A phenylalanine on one of the target's helices is the landmark of this site: all three binding loops of the starting nanobody reach it. The target is a DUF1653 domain-containing protein, and the binder is a nanobody, a single antibody domain. The structures and binding outcomes below all come from a prediction model; none is a laboratory measurement.

Target sequence: MNPRIVFARSAQKHSYTLADVTHAFVNATRTEVYEQGGDVIYKFTGLHHGDPLVPSIEVIMKRTPDDALVVFHVNAEQGGFWDRPVEEQLDDTNE

Starting nanobody: EVQLVESGGGLVQAGGSLRLSCVASGITVSRAVLAWYRQPPGNERDWVATILGSFTFYADSVKGRFTVSRDNAKNTLYLQMNSLEPEDTATYYCWDKQYRIWGQGTLVTVSS

Computed backbone of the complex, before any changes:
């Protein structure tokens, strides 16, 4: 096994961990899978296990053709997540 | 018409090993997000493991003992269970995240 899991700069704004992402993924309330240029994109919302004020989180991550997993977005679940195009949420430019 | 069919359950002594299979149809295992769950007798269904591409994730209670893998040619997901304990006794289910489809389950009984 040779996993590479990376949090993009855009996903580091809120101190969420891989454990948080994994828990939400296992307990997802909605998941959508997309393909983009050889990448597989996972957009999901799921339960958060550590904070009653944040019952669920929203996540976007991708699997690259060389089998890296990049978390681009993770935050407390907010309205409009499912209404925004996934392309607008994949930007990992410096902020 | 996504279907998942588990097999390979049975009676095994503590310390033993067992491999479960989950044959999928209607989805491609290599691209799917698949998981194993288990339901001990009289208890709630608990997450065991998830596979996403080459990435695998495990519940703390099974790390180091259980391994999830797949055979893309057979469109099959596996759960290799080693060092089994009586607490691993449960019905094991395969689950697909995208379609939210469960298999029918396969019973594993670990005797002390």
């Amino acid at each position: 096994m040779n996993p590479r899991i990376v949090f993009a700069r855009s996903a580091q704004k809120h101190s969420y961990t891989l454990a948080d992402v994994t828990h939400a993924f296992v307990n997802a309330t909605r998941t959508e899978v997309y393909e983009q240029g050889g990448d597989v994109i996972y957009k999901f919302t799921g339960l958060h296990h550590g904070d009653p004020l944040v019952p669920s989180i929203e996540v976007i991550m991708k699997r690259t053709p060389d089998d890296a997993l990049v978390v681009f977005h993770v935050n407390a679940e907010q309205g409009g997540f499912w209404d925004r195009p996934v392309e607008e949420q994949l930007d990992d430019t410096n902020e | 018409e996504v279907q998942l069919v588990e097999s390979g359950g049975g009676l095994v002594q503590a310390g033993g090993s067992l491999r479960l299979s989950c044959v999928a149809s209607g989805i491609t295992v290599s691209r799917a997000v698949l998981a194993w769950y288990r339901q001990p007798p009289g208890n709630e269904r608990d997450w065991v493991a998830t596979i996403l591409g080459s990435f695998t994730f495990y519940a703390d209670s099974v790390k180091g003992r259980f391994t999830v893998s797949r055979d893309n040619a057979k469109n099959t997901l596996y759960l290799q269970m080693n060092s089994l304990e009586p607490e691993d006794t449960a019905t094991y289910y395969c689950w697909d995240k995208q379609y939210r489809i469960w298999g029918q389950g396969t019973l594993v009984t670990v005797s002390s």

Residues are numbered sequentially along each chain as shown. The landmark is target Phe25. In the starting model, binder Val33 (first loop, CDR1), Leu52 (second loop, CDR2) and Lys97 (third loop, CDR3) all touch it. Around it the target offers greasy surface, such as Tyr42 and Leu69, and charged residues, such as Glu35, Arg63 and Asp67. The starting nanobody is the first current lead, and each variant is compared with the lead of its moment.

## Variant 1: F55S

What happens when a large aromatic side chain becomes a small polar one? Binder Phe55, in CDR2, lies against target Pro3, Arg4, Ile5, Asp67, Ala68 and Leu69.

Result: The variant is predicted to bind about as tightly, so the current lead stays. Ser55 only grazes Pro3 and Leu69. Elsewhere, the backbone of Arg31 gains an H-bond to Tyr42 and Gln98 reaches Glu32, which may offset the lost contact.

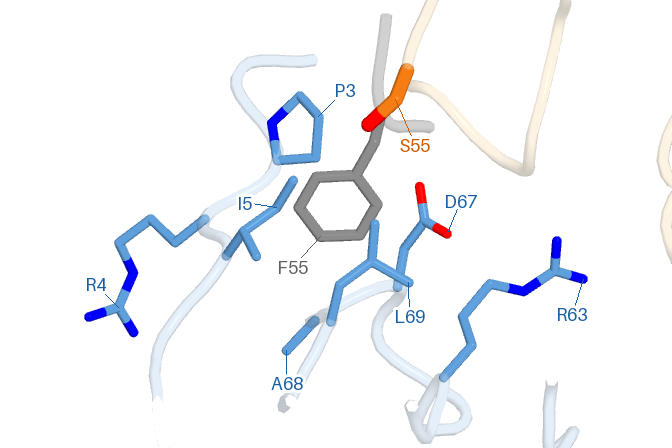
Close-up of F55S, with the old side chain in gray, the new one in orange and target residues including Pro3, Ile5, Asp67 and Leu69 in blue. These views use one predicted model apiece and draw its polar contacts as dashes; the description keeps to bonds found in a majority of the models.

## Variant 2: K97A/R100G

How much do two basic CDR3 residues matter? The side chain of Lys97 H-bonds to the backbone of target Phe25 and touches Phe25 and Thr31. Arg100 has no steady contact.

Result: The pair is predicted to bind more weakly and is not kept. The model gives no reliable placement for either new residue. Alanine cannot make lysine's side-chain H-bond, a likely factor, though the swaps are not separated here.

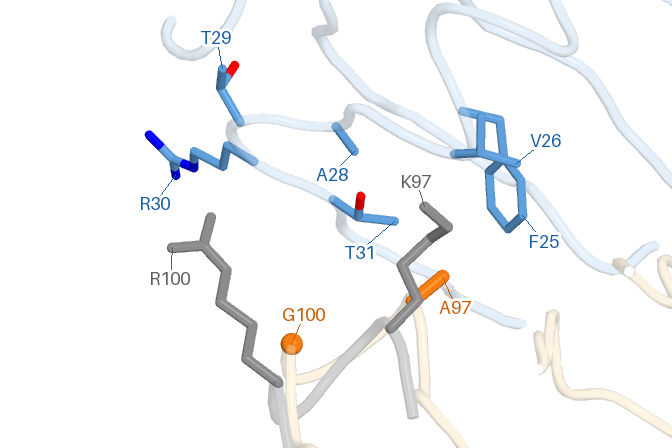
Close-up of K97A/R100G near target Phe25, Val26, Ala28 and Thr31.

## Variant 3: R31E/L52R

Can charge be reversed at one position and introduced at another? Arg31, in CDR1, forms a salt bridge with target Glu35. Leu52 sits against Phe25, Tyr42 and Leu69.

Result: The double swap is predicted to bind more weakly, and the lead is unchanged. Neither new side chain is placed with confidence. Glu31 would put like charges near each other at Glu35, which probably hurts, but the share of each swap is unknown.

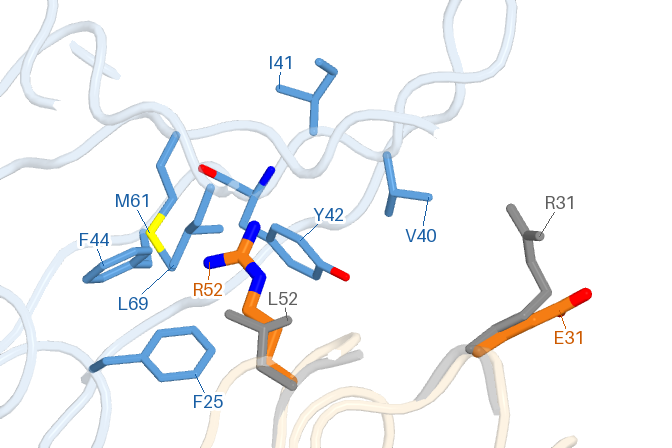
Close-up of R31E/L52R, laid onto the earlier design's pose, with target Phe25, Val40, Tyr42 and Leu69.

## Variant 4: L52E

What does a negative charge do at position 52 on its own? The leucine it replaces still touches target Phe25, Tyr42 and Leu69.

Result: This variant is predicted to bind more weakly and is set aside. The position of Glu52 is uncertain. The probable reason is polarity: a charged group is a poor replacement for leucine beside greasy neighbors.

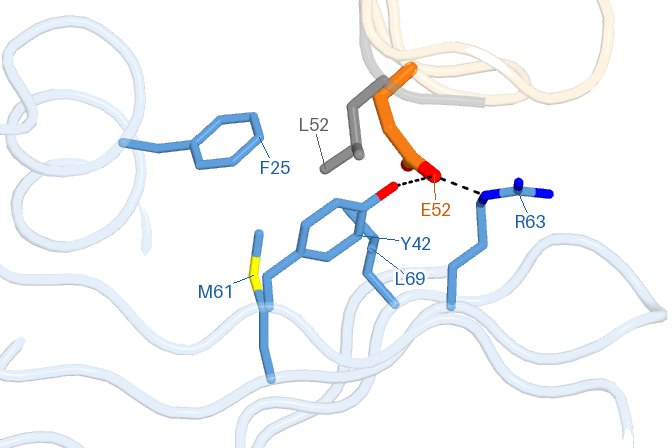
Close-up of L52E with target Phe25, Tyr42, Met61 and Leu69.

## Variant 5: R100T

Does Arg100 matter when it is changed alone? It has no steady contact with the target in the current lead.

Result: The swap is predicted to make almost no difference to binding, and it is not carried forward. Thr100 has no dependable position either. The outcome fits a residue that was doing little at the interface.

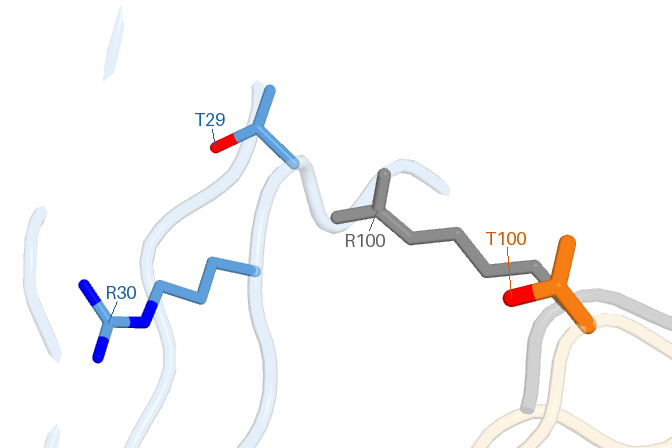
Close-up of R100T near target Thr29 and Arg30.

## Variant 6: S54G

Can a CDR2 residue give up its side chain altogether? Ser54 touches target Asp67 and H-bonds to it.

Result: The variant is predicted to bind more tightly, and S54G enters the current lead. Gly54 itself makes only light contact with Met1, Asn2, Pro3 and Arg63. Around it, the backbone of Gly53 gains an H-bond to Tyr42, Leu52 reaches Met61, and Val33 trades Phe25 for Thr31. Perhaps the smaller residue lets its neighbors settle better.

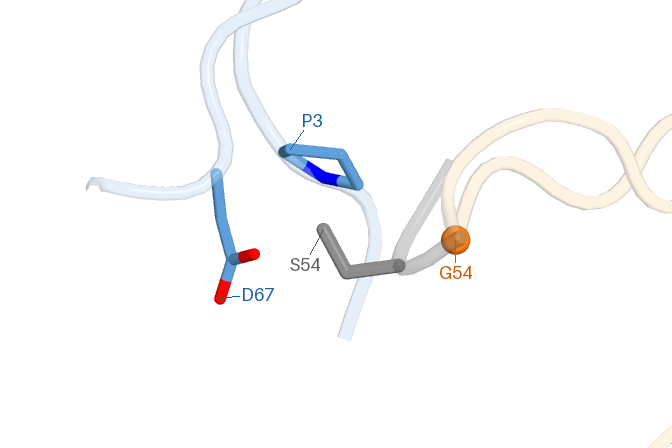
Close-up of S54G with target Pro3 and Asp67.

## Variant 7: F55G/R100K

What if position 55 loses its side chain while Arg100 becomes lysine? In the new lead, Phe55 lies against target Asn2, Pro3, Arg4, Ile5 and Leu69, and Arg100 just grazes Thr29.

Result: The pair is predicted to bind much more weakly, so the lead holds. No trustworthy position emerges for either residue. Glycine has no side chain to replace phenylalanine's contacts, a likely contributor, but the swaps were made together.

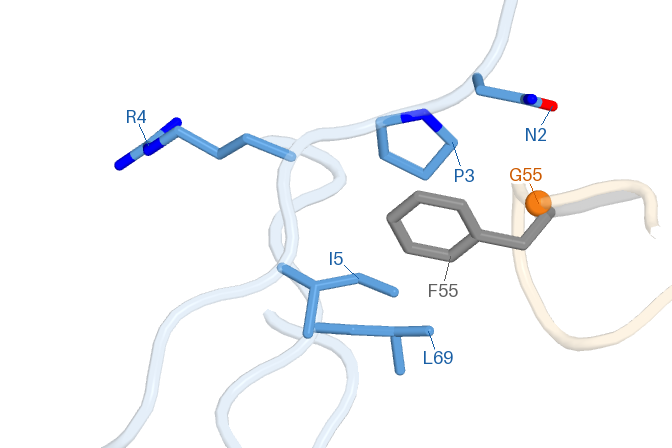
Close-up of F55G/R100K at position 55, laid onto the earlier design's pose, with target Asn2, Pro3, Ile5 and Leu69.

## Variant 8: S30K

What does a positive charge do at position 30? Ser30, in CDR1, lightly touches target Arg63.

Result: Predicted binding is essentially unchanged, and serine stays. Lys30 makes the same light contact with Arg63. Two positive charges have no attraction to offer each other, which may be why nothing is gained.

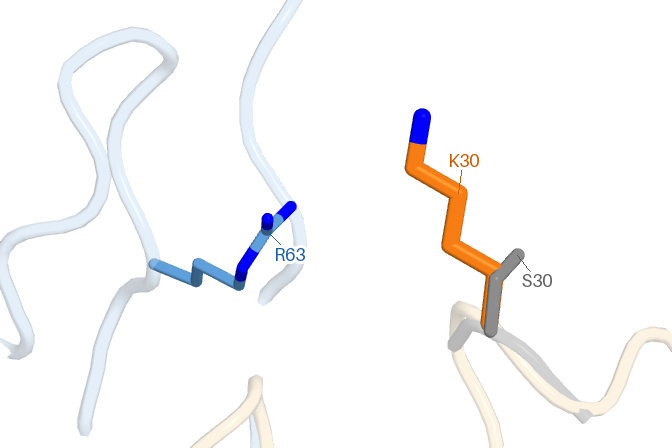
Close-up of S30K with target Arg63.

## Variant 9: L52F/F57Y

Would more aromatic character help CDR2? Leu52 touches target Phe25, Tyr42, Met61 and Leu69, while Phe57 touches Thr22 and Phe25.

Result: The double swap is predicted to bind much more weakly and is dropped. The model cannot settle either ring. Phenylalanine is bulkier than leucine and may not fit at 52, but the tyrosine could equally be at fault.

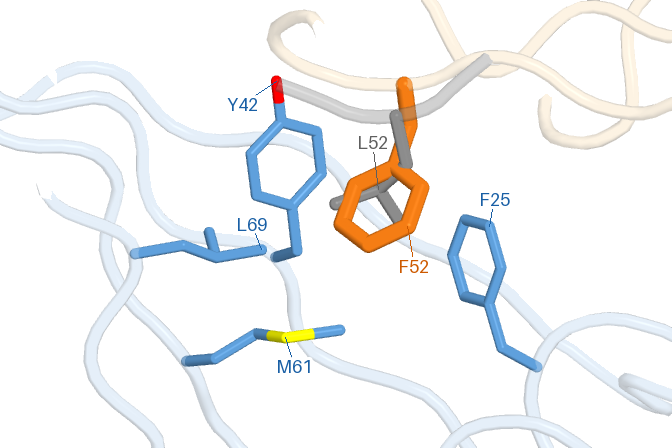
Close-up of L52F/F57Y at position 52, with target Phe25, Tyr42, Met61 and Leu69.

## Variant 10: L52A/G53A

Can two alanines share the work of one leucine? Leu52 has the four contacts just described, and the backbone of Gly53 H-bonds to target Tyr42.

Result: The variant is predicted to bind more weakly, leaving the lead in place. Ala52 keeps only Phe25. Ala53 touches Phe25, Tyr42 and Leu69, but its backbone H-bond is gone, as is Lys97's H-bond to the backbone of Phe25. Val33 and Phe57 gain contacts that do not appear to compensate. Alanine's smaller size probably leaves the leucine's place underfilled.

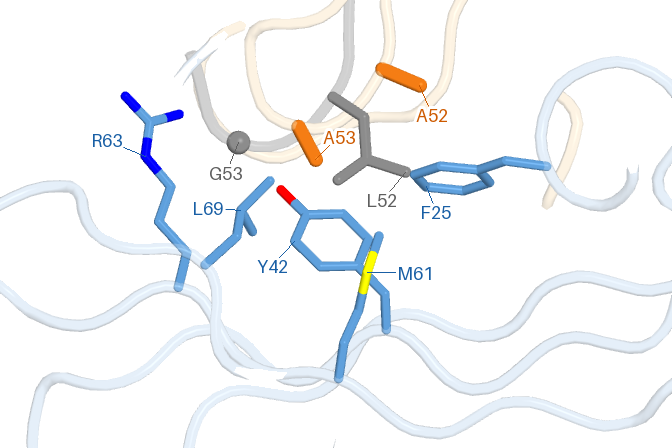
Close-up of L52A/G53A with target Phe25, Tyr42, Met61 and Leu69.

## Variant 11: G54K/T56D

Can this stretch of CDR2 carry charge? Gly54 brushes target Met1, Asn2, Pro3 and Arg63. Thr56 H-bonds to Asn2 through both its backbone and its side chain.

Result: The pair is predicted to bind much more weakly and is not adopted. Neither residue has a credible position. Lysine adds bulk and positive charge near Arg63, which may be unfavorable, although T56D could also be responsible.

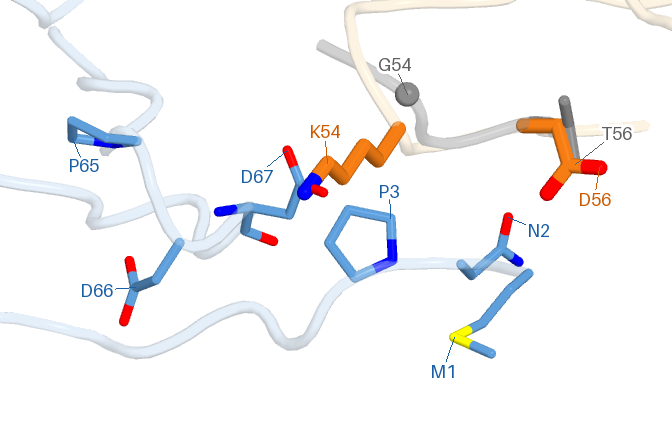
Close-up of G54K/T56D, laid onto the earlier design's pose, with target Met1, Asn2, Pro3 and Asp67.

## Variant 12: S30D/K97R

What if position 30 turns negative while position 97 keeps its positive charge in a different form? Ser30 grazes target Arg63. The side chain of Lys97 H-bonds to the backbone of Phe25 and Val26.

Result: The double swap is predicted to bind much more tightly, and both changes join the current lead. Asp30 forms a salt bridge with Arg63, plus a backbone H-bond to it. Arg97 H-bonds to the backbone of Phe25 and to Thr31, and touches Phe25, Ala28 and Thr31. Opposite charges at 30 and 63 are a sensible partial explanation, but the gain cannot be divided between the swaps.

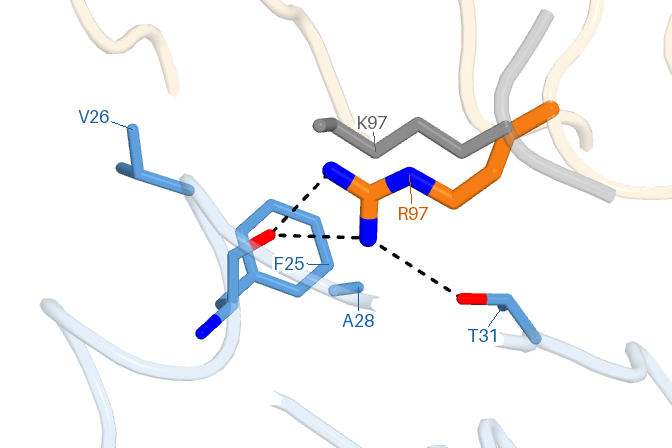
Close-up of the K97R half of S30D/K97R, with target Phe25, Val26, Ala28 and Thr31.

## Variant 13: V33L/L52Y

Is there room for larger side chains near the landmark? Val33 touches target Phe25 and Tyr42; Leu52 touches both of these and Leu69.

Result: The pair is predicted to bind much more weakly, and the lead remains. Both new residues lack a clear position. Crowding is a reasonable suspicion, since both side chains grow, but the contacts cannot confirm it.

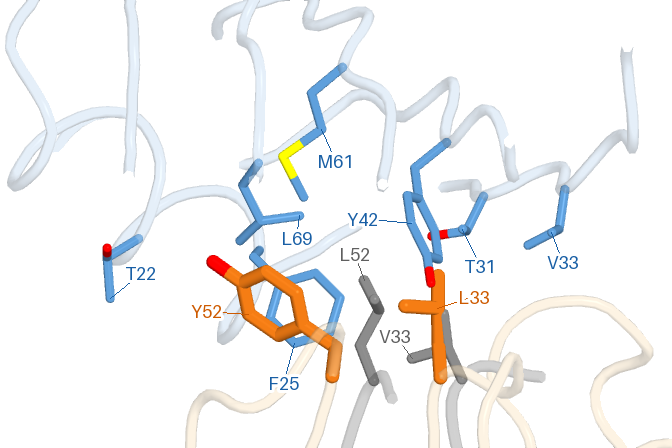
Close-up of V33L/L52Y with target Phe25, Thr31, Tyr42 and Leu69.

## Variant 14: R31M

Can a long uncharged side chain stand in for Arg31? The arginine forms a salt bridge with target Glu35, touches Val40, and H-bonds to Tyr42 through its backbone.

Result: The swap is predicted to bind more weakly and is not kept. Met31 touches Val33, Tyr34, Glu35 and Val40 and retains the backbone H-bond, while Arg97 loses its H-bond to Thr31. The missing charge opposite Glu35 is the likely reason: added greasy contact does not replace it.

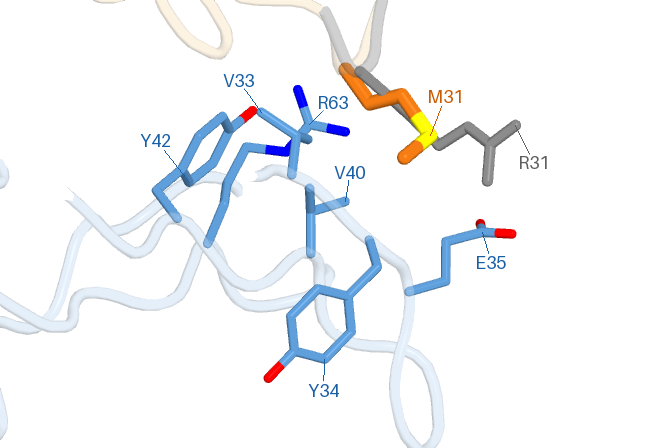
Close-up of R31M with target Val33, Glu35, Val40 and Tyr42.

## Variant 15: F55E/R97L

What if position 55 gains a charge and position 97 loses one? Phe55 lies against target Asn2, Pro3, Arg4, Ile5, Asp67, Ala68 and Leu69. Arg97 has the contacts it gained on joining the lead.

Result: The variant is predicted to bind much more weakly, so neither swap is taken up. Neither side chain can be located reliably. Leucine cannot make arginine's H-bonds, and glutamate would bring negative charge near Asp67; either could contribute.

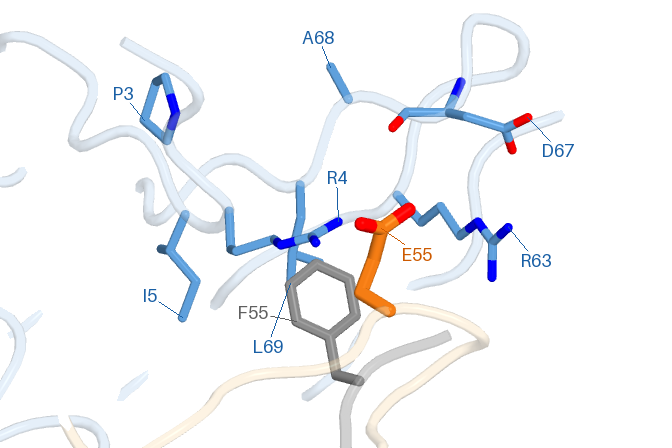
Close-up of F55E/R97L at position 55, with target Pro3, Arg4, Ile5, Asp67 and Leu69.

## Variant 16: F55N

Could a mid-sized, uncharged polar residue suit position 55? The phenylalanine being replaced has the same broad set of contacts as in the previous variant.

Result: This variant is predicted to bind more tightly, and F55N is carried forward. Asn55 touches only Pro3 and Leu69, but its side chain H-bonds to the backbone of Arg4 and Asp67. The backbone of Gly54 also H-bonds to Asp67, and Phe57 reaches Pro3 and Ile5. Polar bonding seems to repay the lost greasy contact.

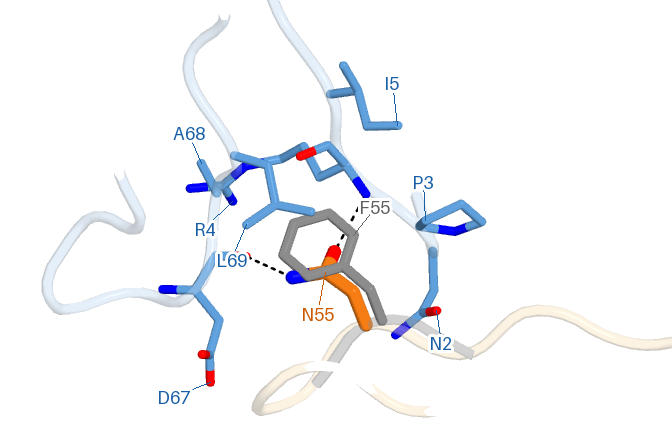
Close-up of F55N with target Pro3, Arg4, Asp67 and Leu69.

## Variant 17: R97I

Is greasy contact enough at position 97? Arg97 touches target Phe25, Ala28 and Thr31, and H-bonds to Thr31 and to the backbone of Phe25.

Result: The swap is predicted to bind much more weakly and is rejected. Ile97 touches the same three residues without either H-bond. Asn55 also loses its link to Asp67, and Phe57 loses Pro3 and Val26. Isoleucine's inability to H-bond through its side chain is the likely root.

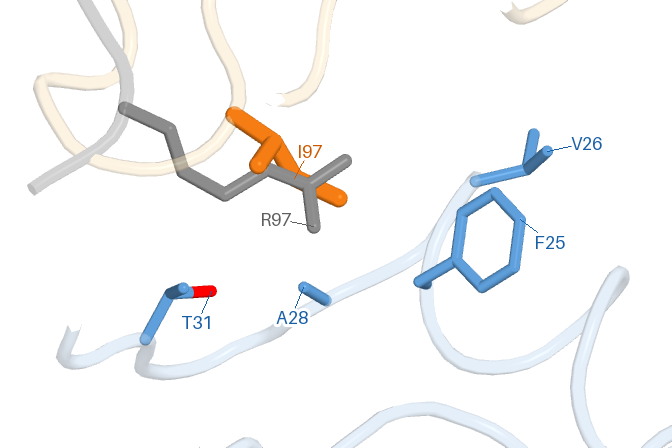
Close-up of R97I with target Phe25, Val26, Ala28 and Thr31.

## Variant 18: R97Y

Would an aromatic residue that can still H-bond do better than arginine? The residue at stake has the same contacts as before.

Result: It is predicted to bind more weakly, and arginine stays. Tyr97 H-bonds to the backbone of Val26 and touches Val26, Ala28 and Thr31, but loses Phe25. Val33 loses Phe25 too, while Leu52 gains Met61. Tyrosine lacks arginine's positive charge and makes fewer H-bonds here, which may explain the drop.

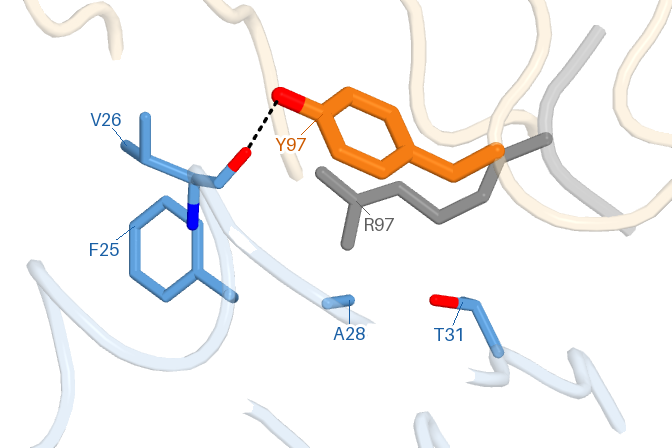
Close-up of R97Y with target Phe25, Val26, Ala28 and Thr31.

## Variant 19: L52T

Can a smaller, partly polar side chain serve at position 52? Leu52 touches target Phe25, Tyr42 and Leu69.

Result: The variant is predicted to bind much more weakly, and leucine is retained. Thr52 has no firm position. Threonine offers less greasy surface than leucine, a probable disadvantage among these neighbors.

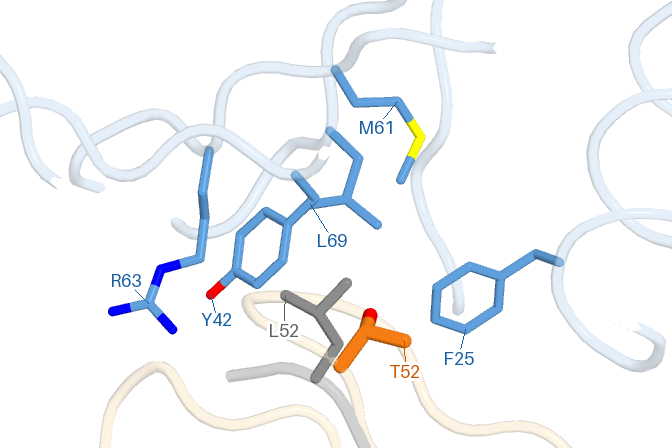
Close-up of L52T, laid onto the earlier design's pose, with target Phe25, Tyr42, Met61 and Leu69.

## The final design

The overall best is the lead carrying S30D, S54G, F55N and K97R. It is predicted to bind much more tightly than the starting nanobody.

Final nanobody: EVQLVESGGGLVQAGGSLRLSCVASGITVDRAVLAWYRQPPGNERDWVATILGGNTFYADSVKGRFTVSRDNAKNTLYLQMNSLEPEDTATYYCWDRQYRIWGQGTLVTVSS

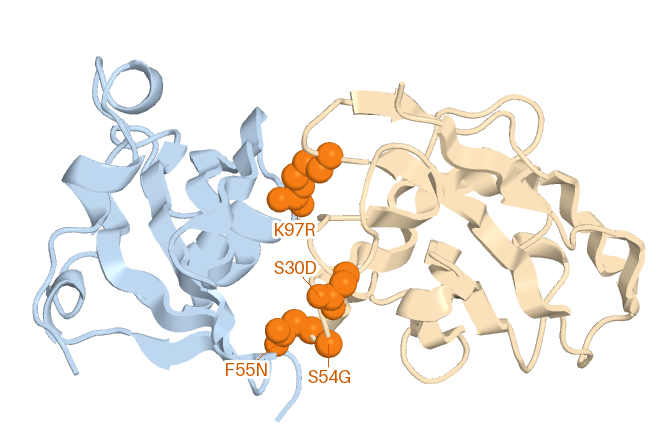
The whole final complex, with the target in pale blue, the binder in pale orange and the side chains that differ from the start as orange spheres.

## What this target wants from a binder

Around target Phe25, Tyr42 and Leu69, the predictions favor leucine at binder position 52. Every replacement tried there is predicted to be weaker, though only glutamate and threonine were tested alone. Val33 and Phe57 also serve this greasy area, but they were changed only in pairs, so their own importance is less certain.

At position 97, the predictions favor a long, positively charged side chain that can H-bond near Phe25 and Thr31. Isoleucine and tyrosine each fall short of arginine when tested alone. Arginine's edge over lysine is unproven, because it arrived together with Asp30.

Charges should match their partners. Arg31 suits target Glu35, and Asp30 suits target Arg63, with the same caution about the shared result. At position 55, asparagine is favored over phenylalanine for its links to the target's backbone; avoid assuming that more greasy contact is better. Next to it, glycine is favored over serine at 54. Keeping Thr56, which bonds to Asn2, looks prudent, though it was never tested alone. Position 100 appears tolerant, since threonine alone changes little there.